# Reading a two-helix binder against an immunity repressor

The surface this binder covered on its target, an immunity repressor (possibly a single domain of it), was a patch of nonpolar side chains on several helices, bordered by loops and charged residues. The 71-residue minibinder laid two helices across it. All structures were computed, and all effects on binding were inferred from those models rather than measured.

Target sequence: MTEQITLAELIRQHQDKTGDSYSVIATRAGLSKAKIGQLASTDQPHMPRIDTIEKVAAGLRLPLRVVQQAAMASAGILPADTYDTDQRVELIVADLRELTPEQLDTAGRLIQALRNERRG

Starting binder: SDDIFAGFTEEELKIILYLLWELFHTVVDLYESGESGMTEEEFNKILKVIKNLIDAASEELNKKREERKKQ

A model of the two together, with the target as the first chain:
Amino acid sequence: MTEQITLAELIRQHQDKTGDSYSVIATRAGLSKAKIGQLASTDQPHMPRIDTIEKVAAGLRLPLRVVQQAAMASAGILPADTYDTDQRVELIVADLRELTPEQLDTAGRLIQALRNERRG
Amino acid sequence: SDDIFAGFTEEELKIILYLLWELFHTVVDLYESGESGMTEEEFNKILKVIKNLIDAASEELNKKREERKKQ
């Protein structure tokens, strides 16, 4: 069962549960009421900046991953089972070229830790 | 800026964004668990790079979608 809701649906669901107004959410998020209203609209499939996503998560008191996944659903970006594994590896390699030698060594250690934890 | 991701298609950018966010969450989880071996300074530097890449990819995706709508 796919449980991906959009960001607008997530905001509406929060309001239904808590009774919070856009003003309450906006104040807690550190965003304008108008910005919260814009995000609650279902009309535009834009991917918000990461700091906006972080602020919305604070405003809704939800985990960052939940809000980030809702924002991606609004933008039409679906979970991992939509994408080929080989395509994922190719794109990660392209990103690694932008790292300094120190960052690359750290990324290597992280990849080893992930491989040991998951296996596949 | 739009130069790093300008050569990718919209579908490739979606994959890139998904993977960058997964990397972001994994890095945060490993650092907070204490299992990463990263200092706080290393963590902050890596996280800043990942965040900048996420925003650059998001910006390029949004730009390509706006261009497609003009057709």

Each design was built on the best one so far, called the parent. Substitutions always refer to the binder.

## The polar rim

The first design was I15M+E22D+N62D. I15 had touched target L91, E22 had paired with target R65, and N62 had rested on target H46 and M47, hydrogen-bonding to the latter's backbone. With these substitutions, predicted binding was worse. M15 reached more of the target, but D22 lost its salt bridge and D62 kept only H46. Aspartate is shorter than glutamate and lacks asparagine's hydrogen-bond donor, so either loss may have mattered.

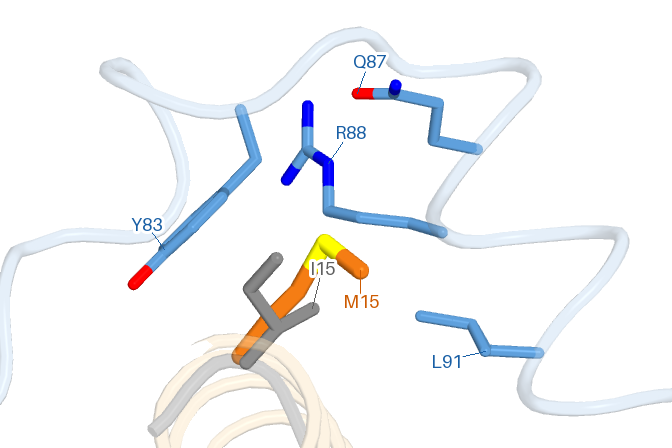
I15M beside target Y83, Q87, R88 and L91, with the old side chain gray, the new one orange and target residues blue. Only one of the repeated predictions is pictured each time, with dashes for its possible hydrogen bonds; some don't hold up in repeat predictions, and the text doesn't count them.

K51E reversed a charge that had lain against target I50 and paired with target E54. The variant was predicted to bind about as strongly as the parent. E51 still touched I50 while facing a like charge, suggesting that the salt bridge had contributed little.

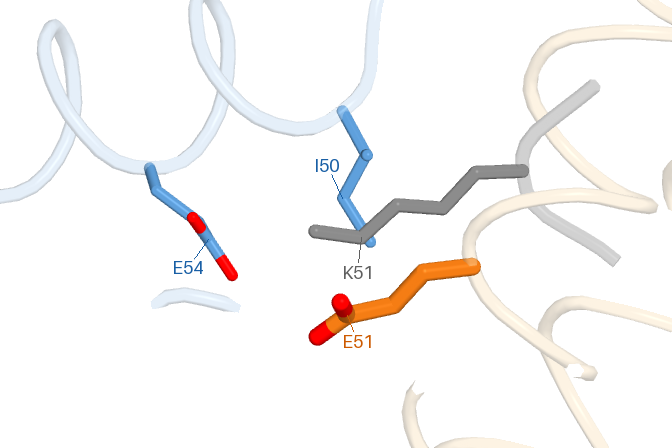
K51E with target I50 and E54.

In L19A+H25L+D55N, L19 had touched target R88 and I92; H25 had covered target L64 and R65 and hydrogen-bonded to Q68; and D55 had engaged target R49 and I50. The computational screen predicted essentially unchanged binding. A19 lost contact, L25 lost the hydrogen bond, and N55 kept a bond to the I50 backbone. Binder E59 took over the salt bridge to target R49, perhaps compensating.

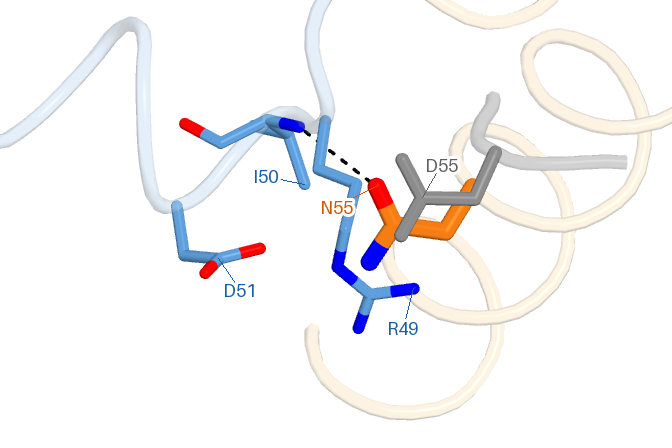
D55N with target R49, I50 and D51.

## The central patch and its neighbors

W21L+S58L+K69N replaced a tryptophan lying on target I50, I53, Q68 and M72, a serine on target M47, and a lysine grazing target P45. It came out far behind the parent in the predictions. No reliable binding arrangement emerged, so its contacts could not be read. Losing the large ring was a plausible cause, though crowding by L58 was also possible.

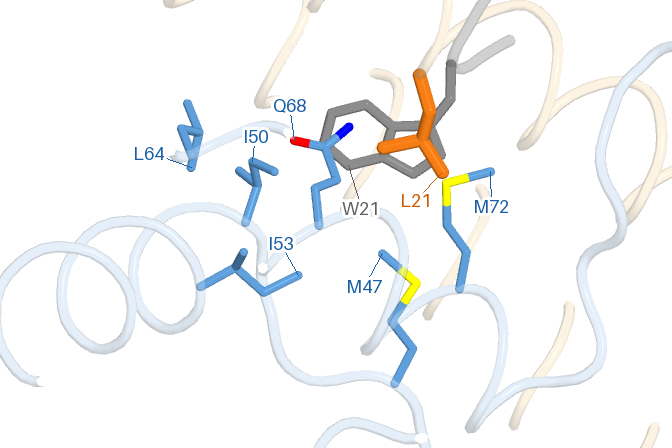
W21L with target M47, I50, I53, L64, Q68 and M72.

H25F changed only the histidine that covered target L64 and R65 and bonded to Q68. Predicted binding went up, and this design became the parent. F25 lay against the same residues without the hydrogen bond. A larger, nonpolar ring probably suited the leucine and the hydrocarbon stems of the arginine and glutamine.

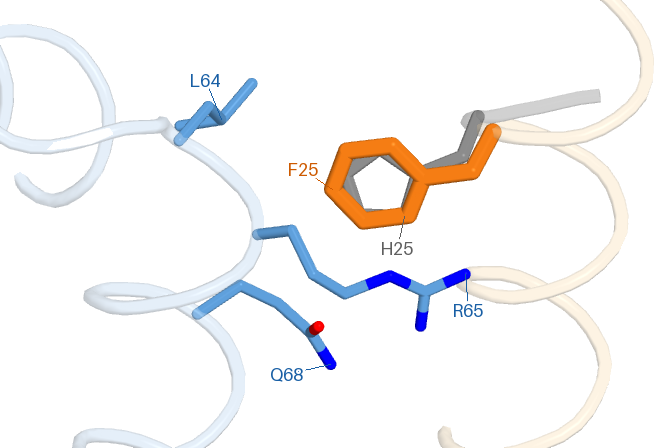
H25F with target L64, R65 and Q68.

S58T added a methyl group to the serine touching target M47. So altered, the binder was expected to bind about equally well. T58 kept that contact, suggesting room for a slightly larger side chain.

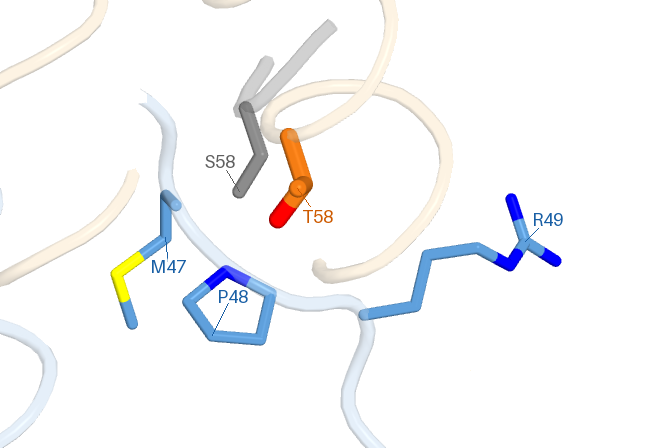
S58T with target M47, P48 and R49.

In F8L+F25M+V49L, F8 had rested on target L91 and A94, F25 on target L64, R65 and Q68, and V49 had lacked a steady partner. The variant's modelled binding was weaker than the parent's. L8 moved to target D95 and L49 reached target T106. M25 kept its partners, but a flexible chain may cover them less well than a ring; the other substitutions could also have been responsible.

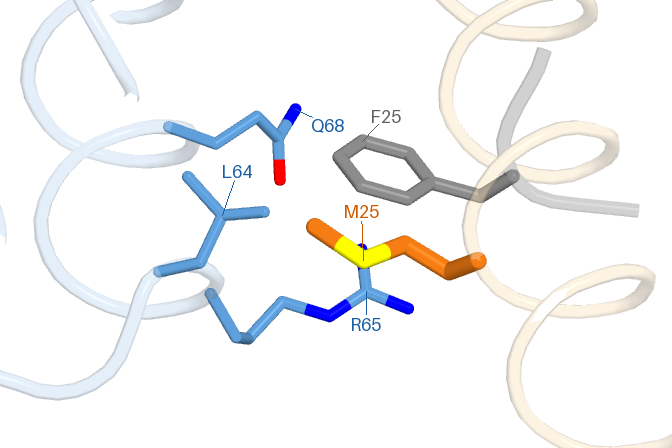
F25M with target L64, R65 and Q68.

## The outer contacts and helix 1

In I15V+E35D+K69I, I15 had touched target Y83, Q87 and L91, E35 had sat near the like-charged target E117, and K69 had brushed target P45. The screen predicted little change. V15 retained Y83 and L91, D35 only skimmed E117, and I69 had no steady partner. These outer positions appeared tolerant.

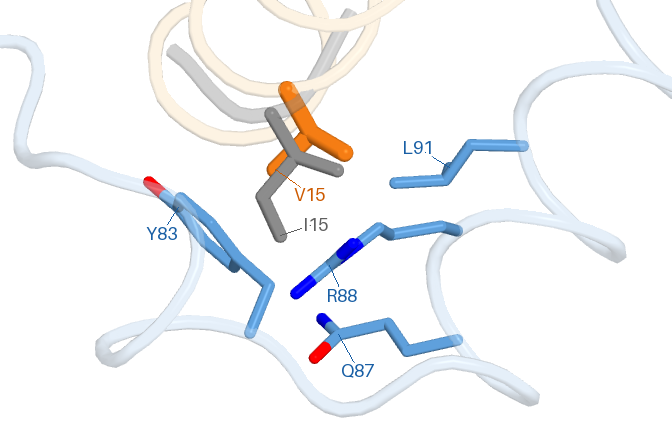
I15V with target Y83, Q87, R88 and L91.

I4M altered a loop residue touching target E98. It finished level with the parent in the predictions. M4 touched the same glutamate, which presumably offered little to either nonpolar side chain.

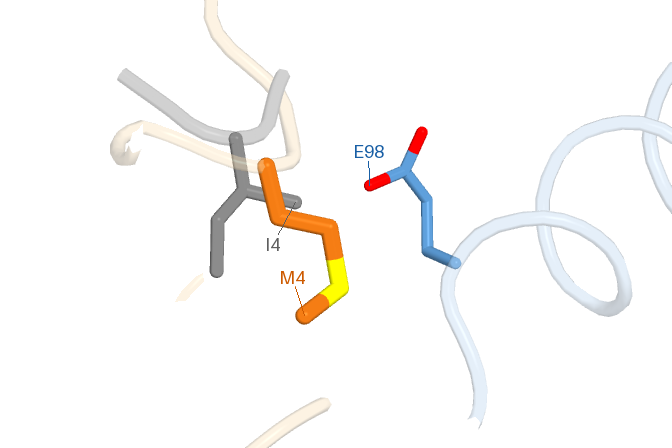
I4M with target E98.

Y18I+L19N+F25L changed residues resting on target M72 (Y18), R88 and I92 (L19), and L64, R65 and Q68 (F25). Predicted binding fell sharply. The binder shifted: I18 added target I77, N19 lost contact, and L25 no longer reached Q68. Losing the ring at 25 and the nonpolar side chain at 19 may both have contributed.

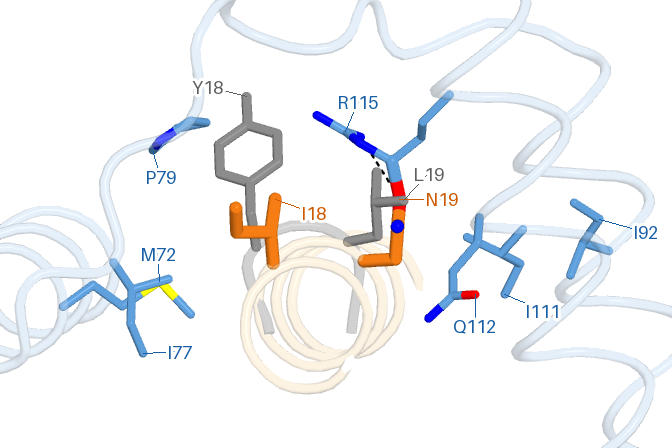
Y18I and L19N with target residues including M72, I77, P79 and I92.

F5A removed a loop ring that had only grazed target D95. Without it, the binder was expected to bind about as well. A5 made no steady contact, and the binder resettled, with L17 gaining target M47 and M72 while F8 lost target L91 and A94. Those changes may have balanced out.

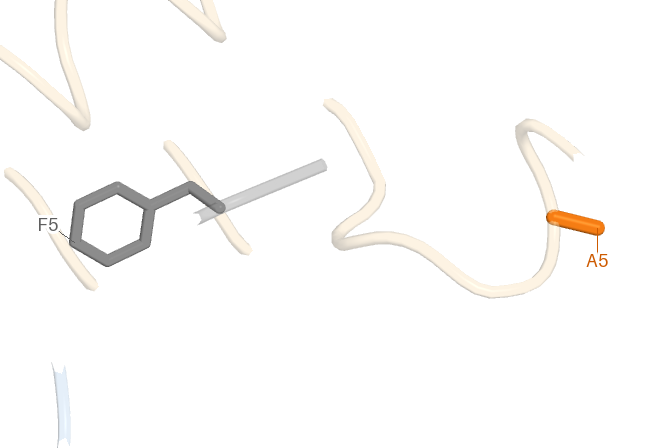
F5A, with the old binder laid onto the new pose and no target residue close enough to draw.

## The central patch and the loop facing helix 2

In Y18I+W21Y+E59D, Y18 had touched target M72, W21 had covered target I50, I53, Q68 and M72, and E59 had lacked a steady partner. The variant was predicted to bind more strongly and became the parent. The binder shifted, I18 added target I77, Y21 exchanged I53 for target M47, and D59 paired with target R49. Closer nonpolar packing and the salt bridge were both plausible reasons, but no substitution was isolated.

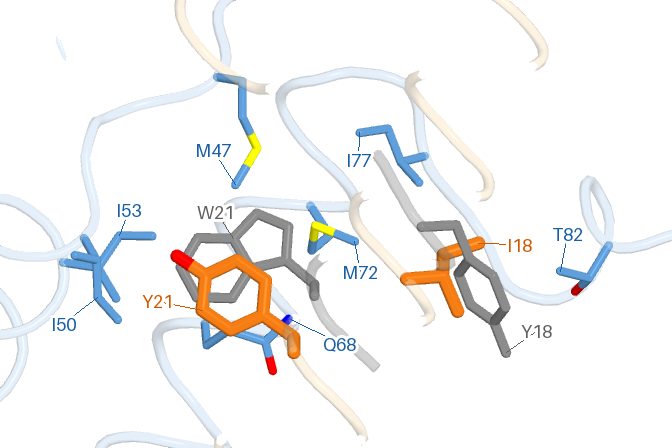
W21Y and Y18I with target residues including M47, I50, Q68, M72 and I77.

Y21M replaced the ring lying on target M47, I50, Q68 and M72. The screen predicted much weaker binding. M21 kept only Q68 and M72, and as the binder shifted, its F24 and I54 lost target I50. The ring had probably seated the neighboring nonpolar residues too.

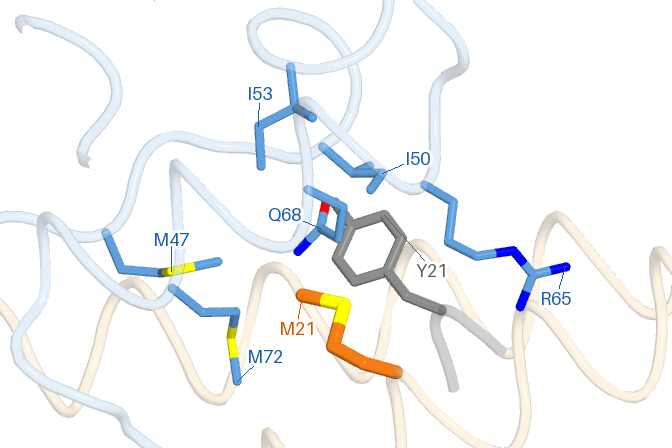
Y21M with target residues including M47, I50, Q68 and M72.

In I4M+V49P+D55N, I4 and V49 had skimmed target Q103 and T106, respectively, while D55 had touched target R49 and bonded to the I50 backbone. The design ranked alongside the parent in the predictions. M4 and P49 made no steady contact, and N55 preserved the aspartate's interactions. Proline usually disrupts helices, and the contacts did not explain why it was tolerated.

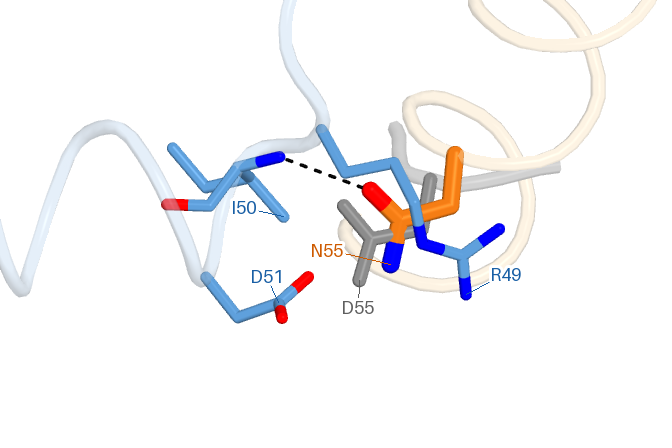
D55N with target R49, I50 and D51.

F8Y+S58T+R65K changed residues touching target D95 (F8), M47 (S58), and P45 and the A75 backbone (binder R65). Predicted binding held steady. The binder shifted, Y8 met target L91, T58 added target R49, and K65 bonded to the backbones of both P45 and A75. Binder N62 and K69 lost hydrogen bonds, possibly offsetting the gains.

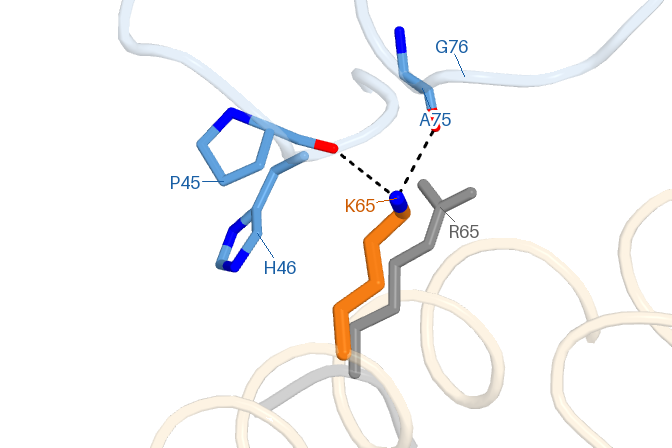
R65K with target P45, H46, A75 and G76.

D55N alone removed the charge from the residue touching target R49 and bonding to the I50 backbone. The binder was expected to bind equally well. N55 kept both interactions, probably because its amide oxygen can also accept a hydrogen bond.

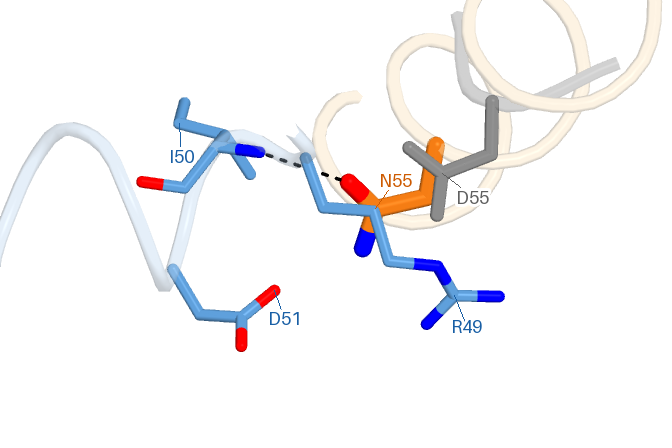
D55N alone, with target R49, I50 and D51.

L61F enlarged a residue just short of firm contact with target M47 and I77. Its modelled binding matched the parent's. F61 settled against both, and binder E66 replaced N62 in bonding to target H46. The contacts did not explain why the extra packing brought no gain.

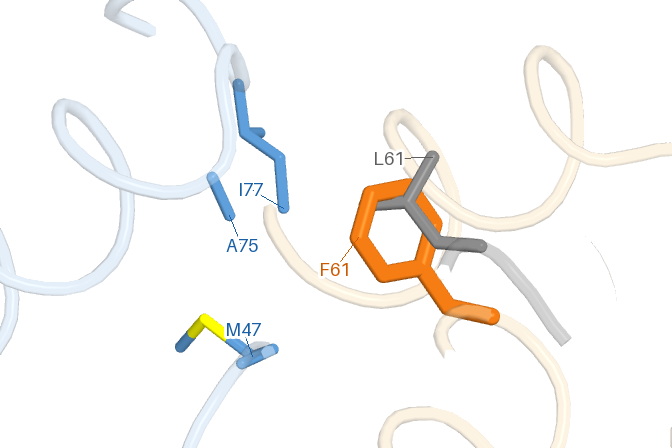
L61F with target M47, A75 and I77.

Y21Q put a polar chain in place of the ring covering target M47, I50, Q68 and M72. The screen predicted a large loss of binding. Q21 held only Q68 and M72, the binder shifted, and its F24 and I54 again left target I50. Since nonpolar methionine had done likewise, the missing ring was a likelier cause than polarity alone.

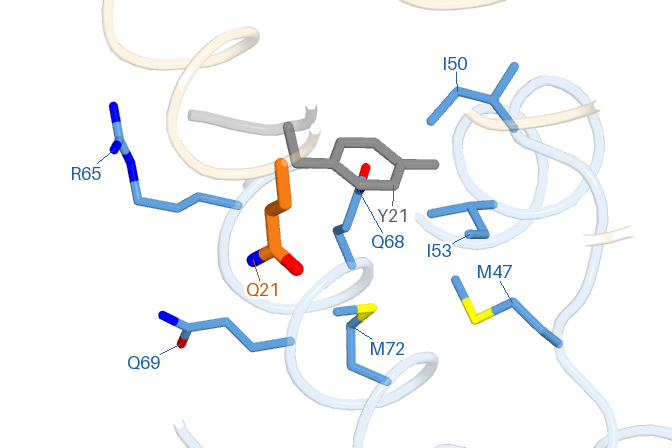
Y21Q with target residues including M47, I50, Q68 and M72.

## What the target favored

The best design carried Y18I+W21Y+H25F+E59D. It had a confidently modelled interface and was predicted to bind better than the starting binder.

Final binder: SDDIFAGFTEEELKIILILLYELFFTVVDLYESGESGMTEEEFNKILKVIKNLIDAASDELNKKREERKKQ

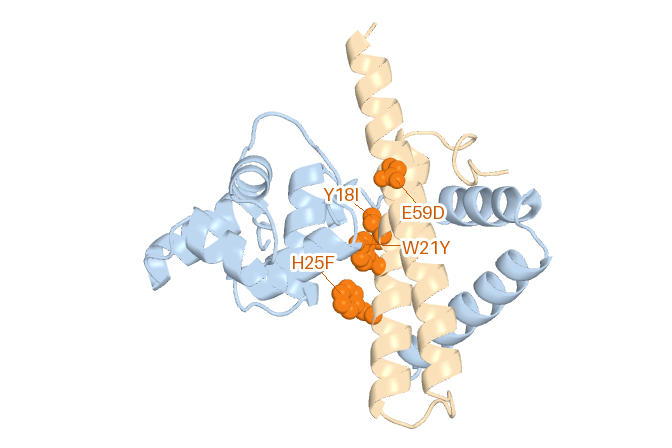
The final complex, with the target pale blue, the binder pale orange and side chains that differ from the start as orange spheres.

The predictions favored an aromatic ring, tyrosine or tryptophan, at binder position 21, over target I50, Q68 and M72. They favored phenylalanine at 25, over target L64, R65 and Q68. Nonpolar F24 and I54 flanked target I50, and I18 covered target M72 and I77, although the value of these residues was never isolated.

Along helix 2, the preferred models had a hydrogen-bond acceptor at 55, charged or neutral, for the target I50 backbone, an aspartate at 59 beside target R49, and asparagine at 62 against the target M47 backbone. Positions 4, 5 and 51 tolerated the substitutions tried, as did 58 with threonine.

Above all, the predictions argued against a nonaromatic residue at 21. More tentatively, because the evidence came from combined substitutions, they argued against giving up the ring at 25 or placing aspartates at 22 and 62.